Biochemist: What surface does the binder cover on this CI repressor, a bacteriophage protein from Desulfovibrio porci?

The target sequence is: MTEDPAPYGSLLYQADPEARWNRLLEAAECHNQSELAAFLGLRQFVVSDARRRGSIPSEWLLTLLRERWINPAWILTGAGARFLQTVPVAGGSLSWSGAGGMRA

The starting minibinder is: MEAARAAALSEAAAKRLKTRFREQERQMGEQFAQVIKLLAEEAGADGDPEKLIKLIKELIELYKEMRKELRKDFIKVMKKFKKRDQ

Structural biologist: A largely hydrophobic one. Binder helix 1 lies against the target's L65, P72, A73, L84 and Q85, and helix 2 against its S58, L62, L65, R66 and W69. None of these binders has been made or assayed, so every structure and binding effect is a prediction.

Biochemist: With the starting design as the reference, what about Q to W at position 31 and L to F at position 38, both in helix 1?

Structural biologist: Binder Q31 rests on target L84, and binder L38 on target A73. The pair is predicted to diminish binding. The candidate has no reliable pose, so crowding by either ring is only a guess.

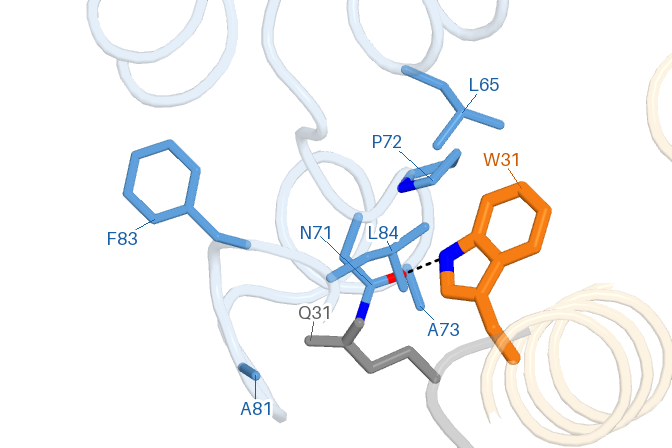
Q to W at binder position 31 near target P72 and L84, with the old side chain gray, the new one orange and target residues blue. Dashes in these pictures mark polar contacts in a single prediction; the text counts only contacts that most of the models share.

Biochemist: And E to Y at position 69?

Structural biologist: That helix 2 glutamate has no consistent partner on the target. Predicted binding stays about level, and the placement is too uncertain to show what the tyrosine touches. The reference stands.

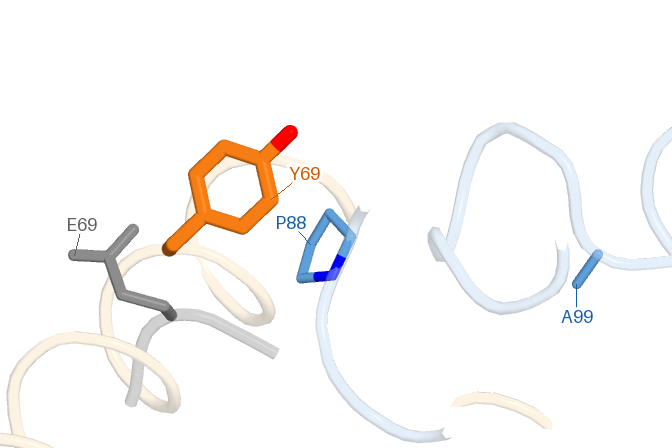
E to Y at binder position 69, near target P88 and A99.

Biochemist: What does V to Y at position 35 do?

Structural biologist: The valine, in helix 1, sits against target P72. Replacing it is predicted to diminish binding. No dependable pose emerges, but a long aromatic side chain may not fit where the compact valine does.

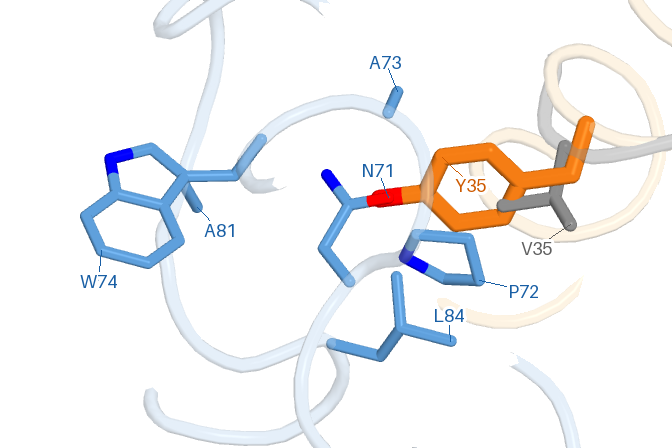
V to Y at binder position 35, laid onto the earlier design's pose near target P72, A73 and L84.

Biochemist: Take L to A at position 38 with L to F at position 70.

Structural biologist: Binder L38 touches target A73, while binder L70, in helix 2, only grazes target Q85. Together the substitutions are expected to diminish binding. The pose is unresolved, and I can't separate the loss of leucine's bulk from the addition of a ring.

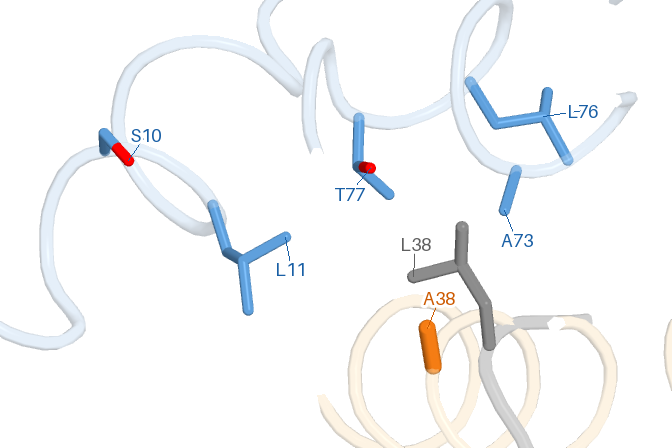
L to A at binder position 38, near target A73 and L76.

Biochemist: How about F to A at position 21?

Structural biologist: This helix 1 phenylalanine makes no lasting target contact. Removing its ring is predicted to leave binding much the same. The pose moves, but alanine finds no partner either, suggesting the position contributes little here.

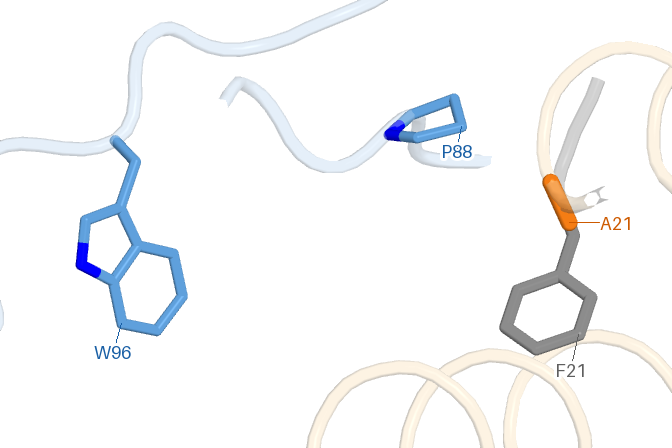
F to A at binder position 21, near target P88 and W96.

Biochemist: Suppose we combine R to S at position 20 and F to L at position 32.

Structural biologist: Both are in helix 1. Binder R20 has no regular contact, whereas binder F32 lies against target L65 and L84. This candidate is predicted to diminish binding, and cannot be placed with confidence. Leucine may cover those target leucines less well, though the serine could also be responsible.

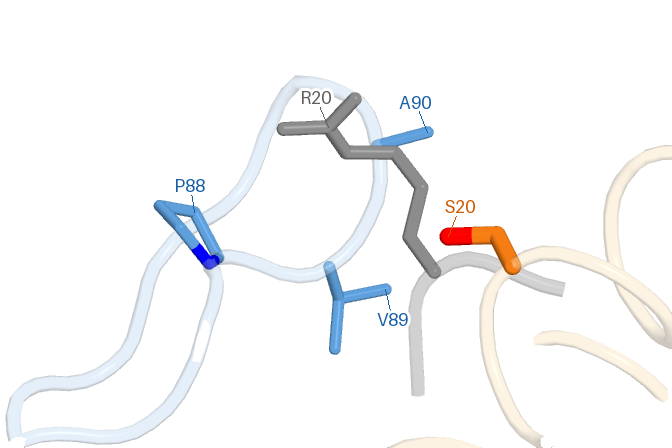
R to S at binder position 20, near target P88, V89 and A90.

Biochemist: What about E to Y at position 42 and F to Y at position 74?

Structural biologist: Binder E42, in helix 1, just brushes target L76, and binder F74, in helix 2, has no stable contact. The combination is predicted to boost binding greatly, and becomes the reference. In a shifted pose, binder Y42 nestles among target L12, I56, L61 and L76 and hydrogen-bonds to the I56 backbone. Binder L38 gains target L12, while binder Y74 merely skims target V89. Tyrosine plausibly suits that hydrophobic cluster better than a charged glutamate, offering a ring to bury and a hydroxyl for the backbone. The contacts point to position 42, but neither substitution appears alone.

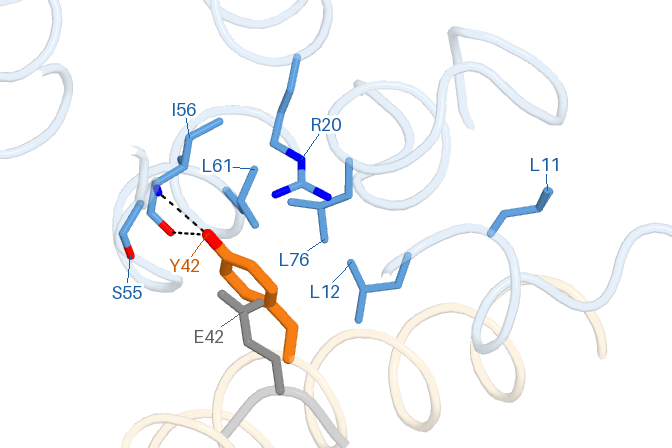
E to Y at binder position 42, near target L12, I56, L61 and L76.

Biochemist: On that reference, what does K to R at position 64 give?

Structural biologist: The lysine, in helix 2, has no persistent target contact. The prediction is essentially unchanged binding. Arginine keeps the charge and also lacks a partner. The pose shifts and binder E65 forms a salt bridge with target R66, without evident benefit, so we keep the reference.

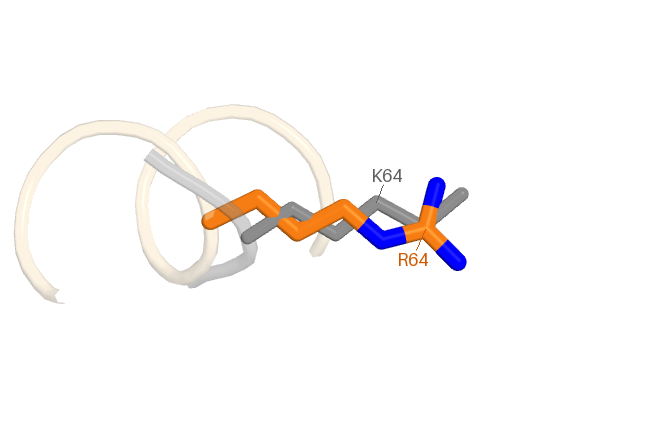
K to R at binder position 64, with no target residue close enough to draw.

Biochemist: And L to A at position 38 by itself?

Structural biologist: Binder L38 now touches target Y8, L12, A73 and L76. Trimming it is predicted to diminish binding sharply. Alanine reaches only target A73, the pose changes, and binder Y42 loses target L12. New contacts from binder M28 to target W96 and binder D73 to target L94 don't compensate. I infer that leucine fills a hydrophobic hollow and helps seat the neighboring tyrosine.

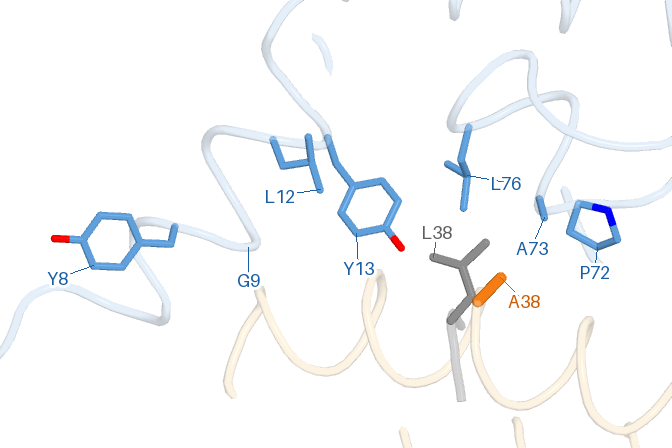
L to A at binder position 38, near target Y8, L12, A73 and L76.

Biochemist: How does V to I at position 35 fare?

Structural biologist: In the reference, that valine contacts target P72 and L84. Isoleucine is predicted to boost binding, and is carried forward. It keeps P72 but not L84, while binder M66 picks up target L84 and V87. An extra methylene may improve the fit without tyrosine's bulk, although the contacts at position 35 alone don't explain the gain.

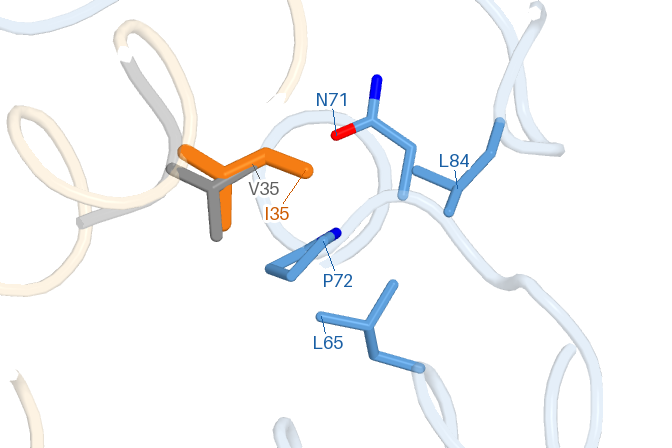
V to I at binder position 35, near target P72 and L84.

Biochemist: What happens with L to I at position 17 and D to L at position 73?

Structural biologist: Binder L17, in helix 1, has no steady partner. Binder D73, in helix 2, leans on target V89 and hydrogen-bonds to its backbone. The modelled effect is to diminish binding. Neither new residue holds a contact, and binder M66 loses target V87 and P88. Leucine's side chain cannot hydrogen-bond, which may loosen this target loop, but position 17 could contribute too.

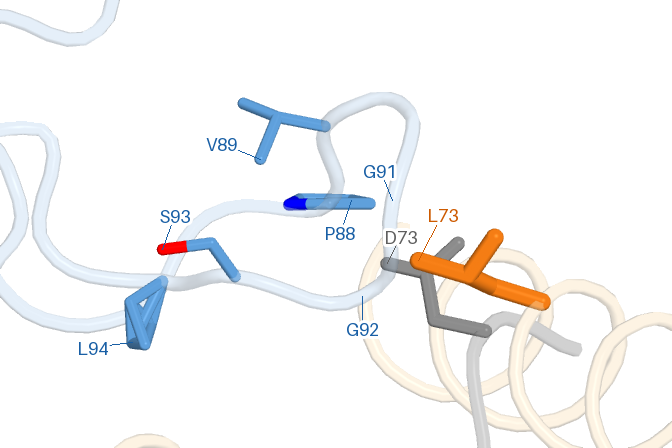
D to L at binder position 73, near target P88 and V89.

Biochemist: What about E to Y at position 69 on the present reference?

Structural biologist: Here the glutamate rests against target P88. This time the substitution is predicted to diminish binding. Tyrosine meets target W69 and W96, the pose moves, and binder F32 gains target L65. However, binder Q27 loses its hydrogen bond to target T86, and binder M66 loses target V87 and P88. The ring may disrupt loop contacts that the starting design lacked, which would fit its earlier neutral result.

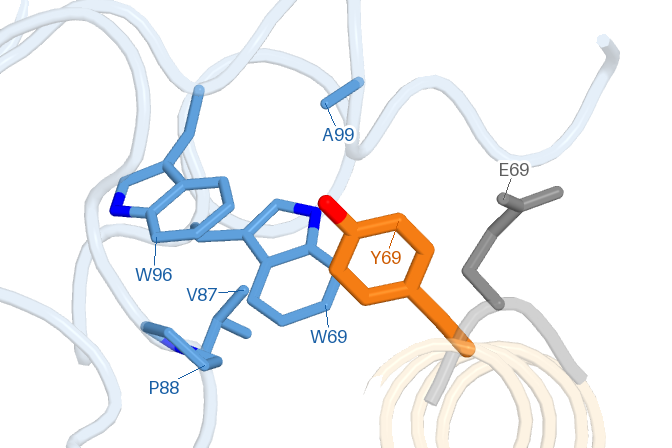
E to Y at binder position 69, near target W69, P88 and W96.

Biochemist: Consider F to V at position 32 with L to F at position 38.

Structural biologist: Binder F32 touches target L84, and binder L38 sits among target Y8, L12, A73 and L76. These substitutions are predicted to diminish binding severely. No trustworthy pose results. Valine could leave a gap, phenylalanine could overfill the hollow, or both.

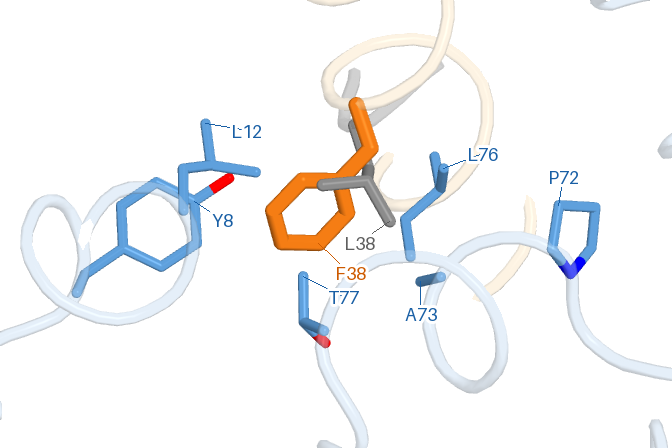
L to F at binder position 38, near target Y8, L12, A73 and L76.

Biochemist: And E to Q at position 69 with D to Q at position 73?

Structural biologist: Binder E69 lies on target P88, and binder D73 contacts target V89, including the backbone hydrogen bond. Binding is predicted to hold roughly steady, so the reference remains. The glutamines preserve those interactions, and binder Q73 also reaches target P88. Apparently this loop accepts neutral polar side chains as readily as acidic ones.

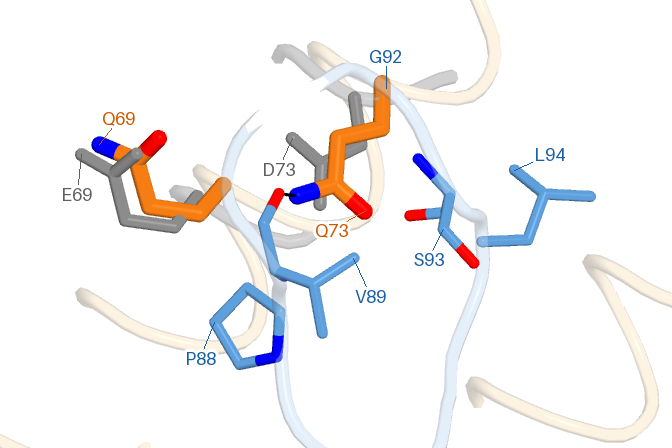
E to Q at binder position 69 and D to Q at position 73, near target P88 and V89.

Biochemist: What of Q to S at position 24 and E to D at position 41?

Structural biologist: Both lie in helix 1. Binder Q24 touches target W96, while binder E41 contacts target G9 and L12 and hydrogen-bonds to target Y13. Shortening both is predicted to diminish binding. In the altered pose, binder S24 and Q27 hydrogen-bond to the target V87 backbone, but binder D41 scarcely reaches target Y13. Binder M66 loses target V87 and P88, and binder E69 loses P88 too. Reduced reach at either position could be the cause.

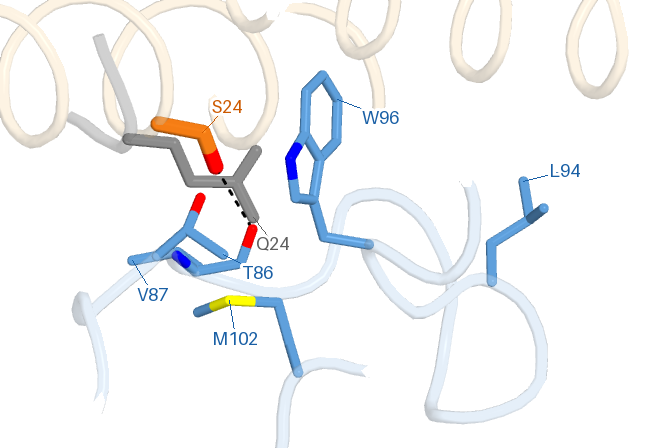
Q to S at binder position 24, near target T86, V87 and W96.

Biochemist: How about Q to L at position 27 and L to I at position 62?

Structural biologist: Binder Q27, in helix 1, hydrogen-bonds to target T86. Binder L62, in helix 2, lies against target L65 and R66. The pair is predicted to boost binding, making it the new reference. Binder L27 packs against target Q85 and T86, and binder I62 adds target L62 to its predecessor's contacts. As the pose adjusts, binder Q24 contacts target V87 and hydrogen-bonds to its backbone. Binder M28 trades target T86 for L84, and binder M66 loses target V87 and P88. Better nonpolar packing may outweigh the losses, though neither substitution can claim the credit alone.

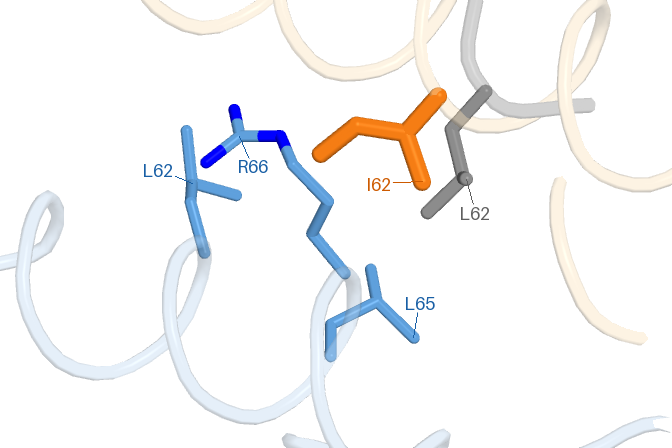
L to I at binder position 62, near target L62, L65 and R66.

Biochemist: Which design is best overall?

Structural biologist: That candidate, which has a confidently modelled interface and is predicted to bind far better than the start. It carries Q to L at position 27, V to I at 35, E to Y at 42, L to I at 62 and F to Y at 74.

Its sequence is: MEAARAAALSEAAAKRLKTRFREQERLMGEQFAQIIKLLAEYAGADGDPEKLIKLIKELIEIYKEMRKELRKDYIKVMKKFKKRDQ

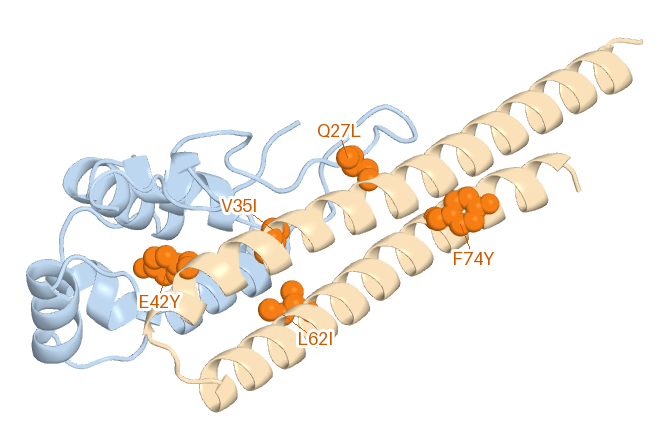
The whole final complex, with the target pale blue, the binder pale orange and side chains that differ from the start as orange spheres.

Biochemist: So what does this target want from a binder?

Structural biologist: The predictions favor well-fitted hydrophobic side chains along both helices. On helix 1, that means leucine at 38 against target L12, A73 and L76, isoleucine at 35 against target P72, and probably phenylalanine at 32 against target L65 and L84. Tyrosine at 42 appears to anchor the interface, combining burial with a hydrogen bond to the target I56 backbone. On helix 2, binder L55, L59, I62 and M66 cover the surface around target L62, L65 and W69.

Along the target loop from L84 to V89, the favored design mixes packing from binder L27 and M28 with backbone hydrogen bonds from binder Q24 and Q31. Binder positions 69 and 73 tolerate acidic residues or glutamine.

The predictions argue against alanine at binder position 38, tyrosine at 35, and tyrosine at 69 once that loop is engaged. More tentatively, since these changes come only in pairs, they discourage phenylalanine at 38 or 70, tryptophan at 31, leucine at 73, and smaller side chains at 24, 32 or 41.